The target was an archaeal DUF1684 domain-containing protein, with this sequence: MKTEFEQEVLSLRVDKDSFKNDMDSPIPRNERPNFKGLNYFPPDRGYRVTSKLERFDTPKPTMIATSTGTRKAYLRYGVITFGIKGRDLRLIVYKSAEDPYARSLFIPFSDETSGRETYAAGRYLDLEGQGGDDYELDFNPAYKSYCAYGEQYTCPIPSIENKLAVKILAGEKNYK

The starting binder was a 112-residue nanobody, numbered here sequentially and not by an antibody scheme: EVQLVESGGGLVQAGGSLRLSCVASGIKIRDHVMAWYRQPPGNERDWVATIYDDTALYADSVKGRFTVSRDNAKNTLYLQMNSLEPEDTATYYCWDYNNRIWGQGTLVTVSS

The site combined two stretches of the target, D57 to P61 and A97 to Y101, with nearby strand residues including M63, A73 and L75. Binder V33 in CDR1 and T50, Y52, T55 and L57 in CDR2 gathered around target P61. In CDR3, Y97 lay against target P59 and L75, while N98 hydrogen-bonded to target T58. Binder W95 and R100, with framework residues Y37, W47 and W102, met the second stretch.

All structures and effects described here come from computer models, and none was checked by experiment. Each design was compared with the template, meaning the best design up to that point.

The first design carried R100S in CDR3, which was predicted to be neutral. The arginine had rested against target Y101, whereas the serine found no lasting partner. Elsewhere, binder L57 picked up target T62, and binder V33, W47 and W95 each gave up a contact. The long arginine side chain therefore seemed dispensable, and the starting sequence remained the template.

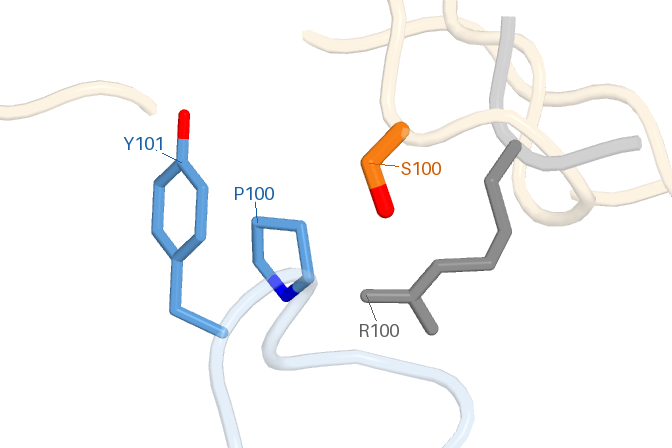
Binder replacement R100S is shown with the old side chain in gray, the new one in orange, and target P100 and Y101 in blue. Each close-up shows one of several predicted models, with close polar atoms joined by dashes; a bond that most other predictions lack is treated as absent in the text.

T55K in CDR2 with W95R in CDR3 was predicted to impair binding severely. Binder T55 had touched target P61, and W95 had packed against target P100 and Y101. The variant could not be placed reliably on the target, so its new contacts were unknown. Both replacements put a positive charge beside largely nonpolar rings, a plausible mismatch, though their effects could not be separated.

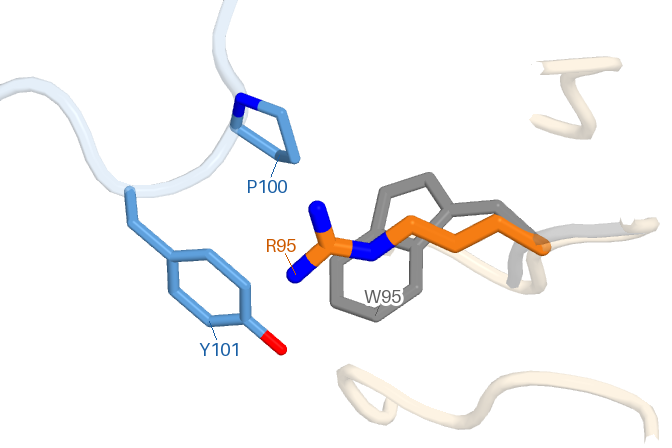
W95R is shown near target P100 and Y101, with the variant laid onto the earlier design's pose.

Combining V33T in CDR1 with N98T in CDR3 gave a large predicted gain. Valine had packed against target P59 and P61, while threonine, similar in shape but bearing a hydroxyl, hydrogen-bonded to the backbone of P59. At binder position 98, the shorter threonine kept a hydrogen bond to target T58. Exposed loop backbone offers polar groups that a small hydroxyl side chain can satisfy, which may explain the gain, but neither replacement could be credited alone. This design became the template.

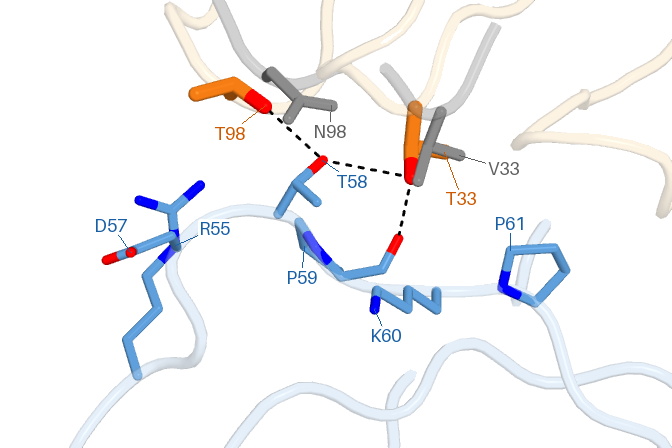
V33T and N98T are shown beside target D57, T58, P59, K60 and P61.

The next design, T55I with R100D, was computed to be strongly unfavorable. The original binder residues had contacted target P61 and Y101, respectively, and no dependable pose emerged for the variant. Isoleucine added bulk and removed a hydroxyl. Aspartate reversed the charge near a target loop that already carried E98 and D99, so repulsion was possible, but either replacement could have been responsible.

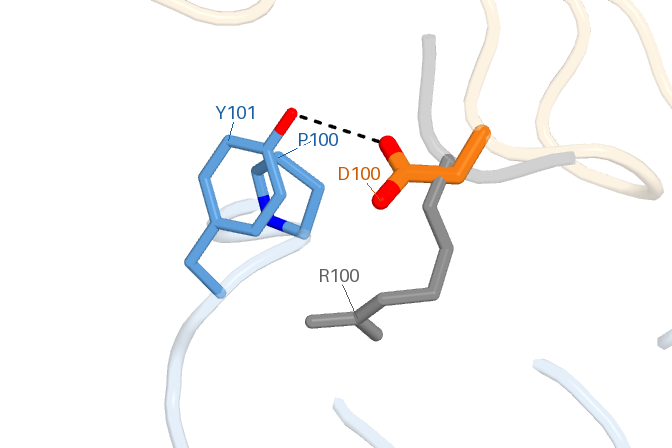
R100D is shown next to target P100 and Y101.

D31N in CDR1 and L57W in CDR2 together were predicted to be very harmful. Binder D31 had only grazed target T58, whereas L57 had fitted against target P61 and A73. The modelled complex was too uncertain to reveal new contacts. Crowding by the much larger tryptophan was a reasonable suspect, although the lost charge at binder position 31 could not be excluded.

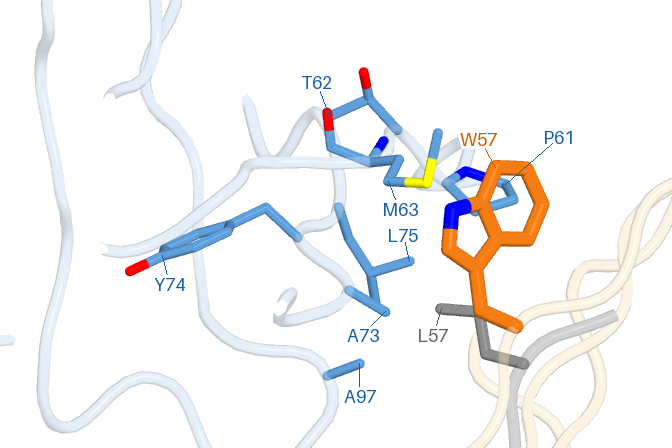
L57W is shown among target residues including P61, M63, A73 and L75.

A large predicted loss followed T33F with T55F. Binder T33 had hydrogen-bonded to the backbone of target P59, and T55 had lain against target P61. Phenylalanine has no side-chain group that could replace that bond, and two new rings may have been too much for the space around these prolines. With no trustworthy pose, this remained an inference.

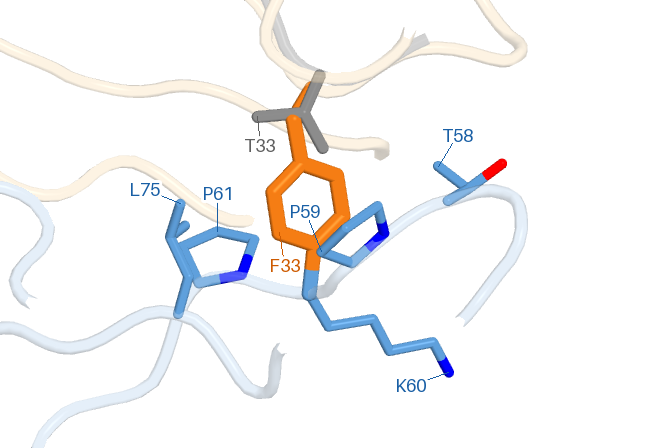
T33F is shown against target T58, P59, K60, P61 and L75.

Pairing L57W with W95E was predicted to be highly deleterious. It altered both the leucine on target P61 and A73 and the tryptophan on target P100 and Y101, and the variant found no convincing placement. Glutamate offers little surface for packing on rings and is costly to bury. L57W had now appeared in two poorly placed designs, but its own effect had not been isolated.

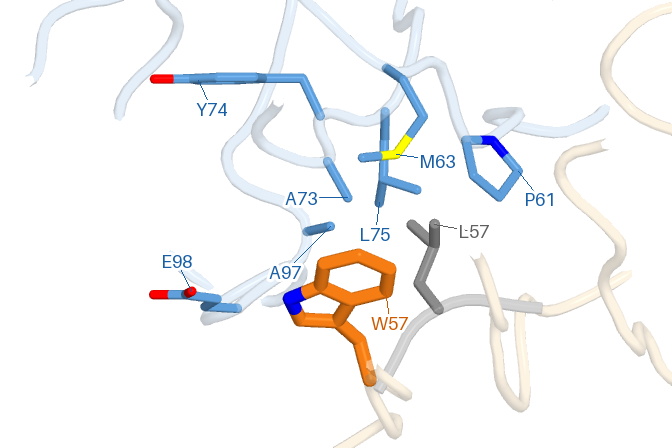
L57W is shown with target residues including P61, A73, L75 and A97.

T50R in CDR2 with Y97Q in CDR3 was also predicted to impair binding greatly. In the template, binder T50 only brushed target L75 and A97. Binder Y97 did much more, packing on target P59, L75 and P100 and hydrogen-bonding to the backbone of target A97. The variant's pose was unresolved. Arginine may have lacked room, glutamine may have left a gap, or both.

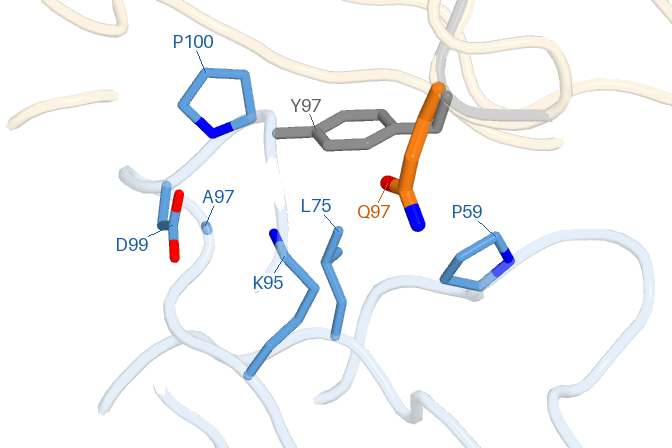
Y97Q is shown near target P59, L75, A97 and P100, with the variant superposed on the earlier design's pose.

The combination of Y52F in CDR2 and T98R in CDR3 was computed to be unfavorable. Phenylalanine kept the tyrosine's packing on target T58, K60 and P61, suggesting that the ring supplied those contacts. The new arginine lay against target D57 and lacked the threonine's hydrogen bond to target T58, while binder R100 gained a bond to target Y77. The contacts pointed toward binder position 98 as the cause, without clearing Y52F.

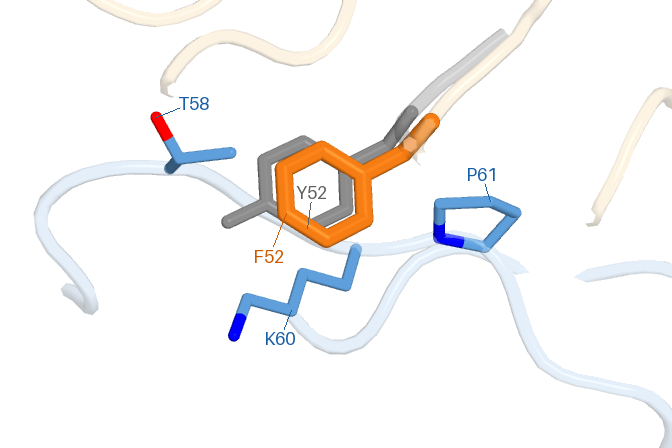
Y52F is shown beside target T58, K60 and P61.

T98Y alone was predicted to be harmful. Like arginine, tyrosine exchanged the hydrogen bond to target T58 for packing on target D57, and binder R100 again bonded to target Y77. This single replacement suggested that a short polar side chain meeting target T58 was worth more than a long one reaching its neighbor.

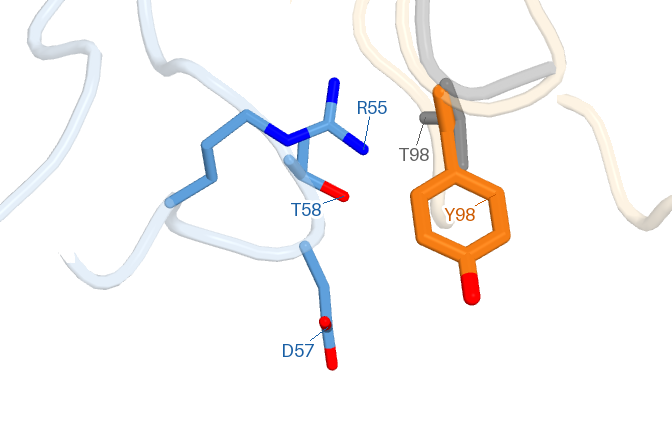
T98Y is shown with target R55, D57 and T58.

The single replacement Y97R brought a large predicted loss. It removed the tyrosine that had touched target P59, L75 and P100 and bonded to the backbone of target A97, and no reliable pose remained. Arginine can donate hydrogen bonds, as can the glutamine tried earlier, but neither has an aromatic ring. This position probably needed that rigid, flat surface to bridge the two stretches of the site.

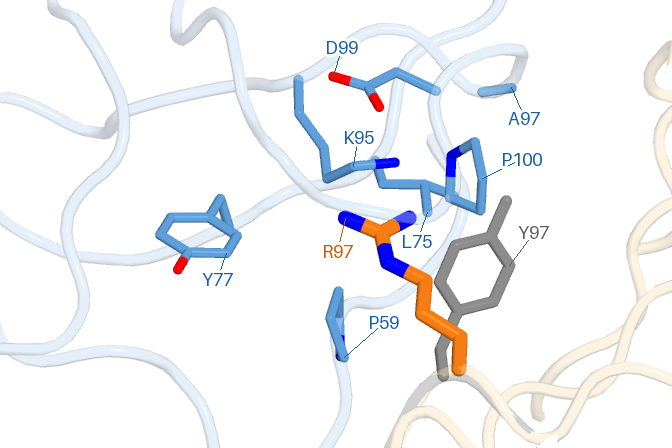
Y97R is shown among target P59, L75, K95, A97 and P100, with the variant overlaid on the earlier design's pose.

W95V by itself was computed to be strongly unfavorable. The tryptophan had covered target P100 and Y101, and with valine the binder could no longer be positioned with confidence. Because valine is nonpolar, the charges of the earlier arginine and glutamate were not needed to explain trouble here. All three replacements removed the broad indole ring, which suits packing against proline and tyrosine.

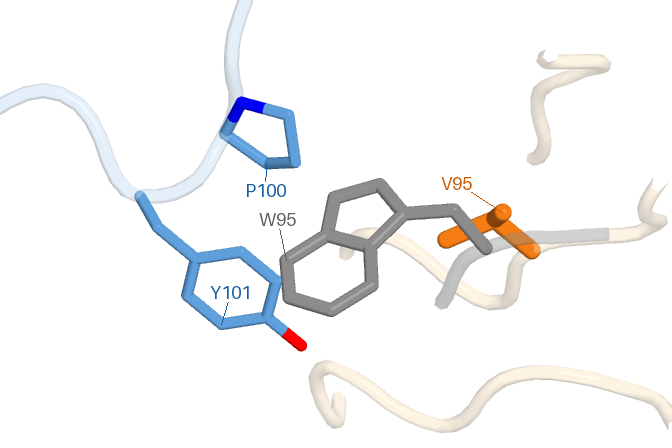
W95V is shown next to target P100 and Y101.

R100S, now on the template containing T33 and T98, was predicted to improve binding. As before, the arginine's contact with target Y101 disappeared and serine made no persistent contact of its own. The contacts did not explain the gain, or why the same replacement had been neutral in the starting sequence. Its value evidently depended on the rest of the binder. This design became the template.

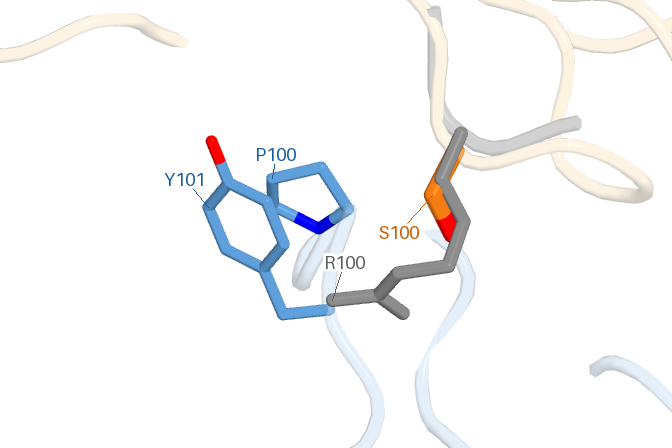
R100S is shown beside target P100 and Y101.

T55M with T98N was predicted to be deleterious. Methionine kept the packing on target P61. The restored asparagine bonded to and packed on target T58 and also bonded to the backbone of target D57, while binder D31 gained a backbone hydrogen bond to target T58. However, binder T33 lost both of its hydrogen bonds to that target threonine. The new contacts may have displaced better ones, though methionine could also have contributed.

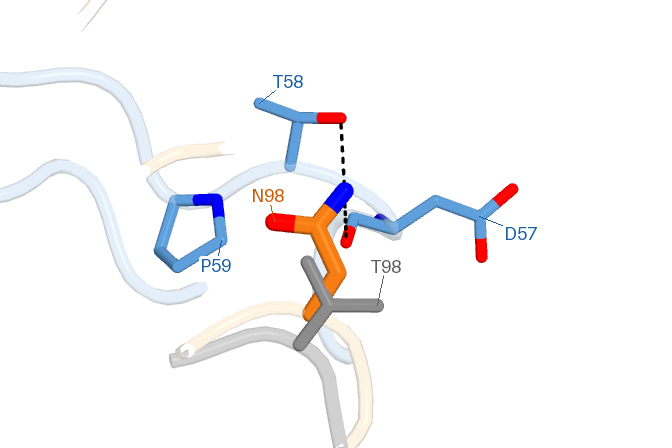
T98N is shown against target D57, T58 and P59.

T98N with N99S, both in CDR3, gave a predicted loss as well. Neither residue at binder position 99 held a steady contact with the target. Binder N98 again engaged target D57 and T58, binder D31 again bonded to target T58, and binder T33 again lost its two bonds to it. Seeing this pattern with two different accompanying replacements implicated T98N, and suggested that threonine at 98 let binder T33 share target T58.

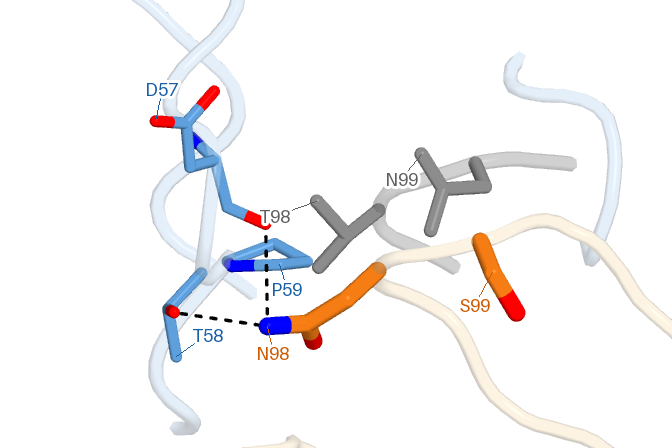
T98N and N99S are shown with target D57, T58 and P59.

The best design overall carried V33T, N98T and R100S. It had a confidently modelled interface and a large predicted gain over the start, with this sequence: EVQLVESGGGLVQAGGSLRLSCVASGIKIRDHTMAWYRQPPGNERDWVATIYDDTALYADSVKGRFTVSRDNAKNTLYLQMNSLEPEDTATYYCWDYTNSIWGQGTLVTVSS

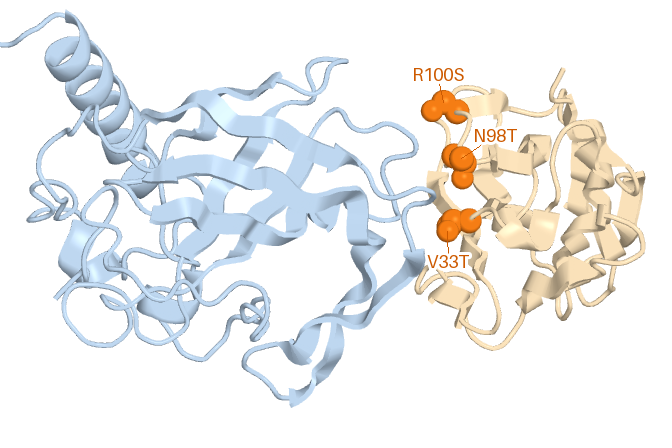
The whole final complex is shown with the target in pale blue, the binder in pale orange, and side chains that differ from the start as orange spheres.

For this target, the predictions favored small hydroxyl side chains at binder positions 33 and 98, where two threonines hydrogen-bonded to target T58 and T33 also reached the backbone of target P59. They favored keeping the large aromatics, with binder W95 on target P100 and Y101 and binder Y97 spanning target P59, L75 and A97. Binder Y37, W47 and W102 supported the same area but were never varied. Around target P61, the best design kept the ring of binder Y52 and the modest side chains of T55 and L57, while binder position 100 did best as a small, uncharged serine.

The clearest things to avoid, according to the predictions, were losing the ring at binder position 95 or 97 and putting a larger residue at 98. Extra bulk at binder positions 33, 50, 55 and 57 and a negative charge at 100 also looked unfavorable, although those replacements were seen only in pairs.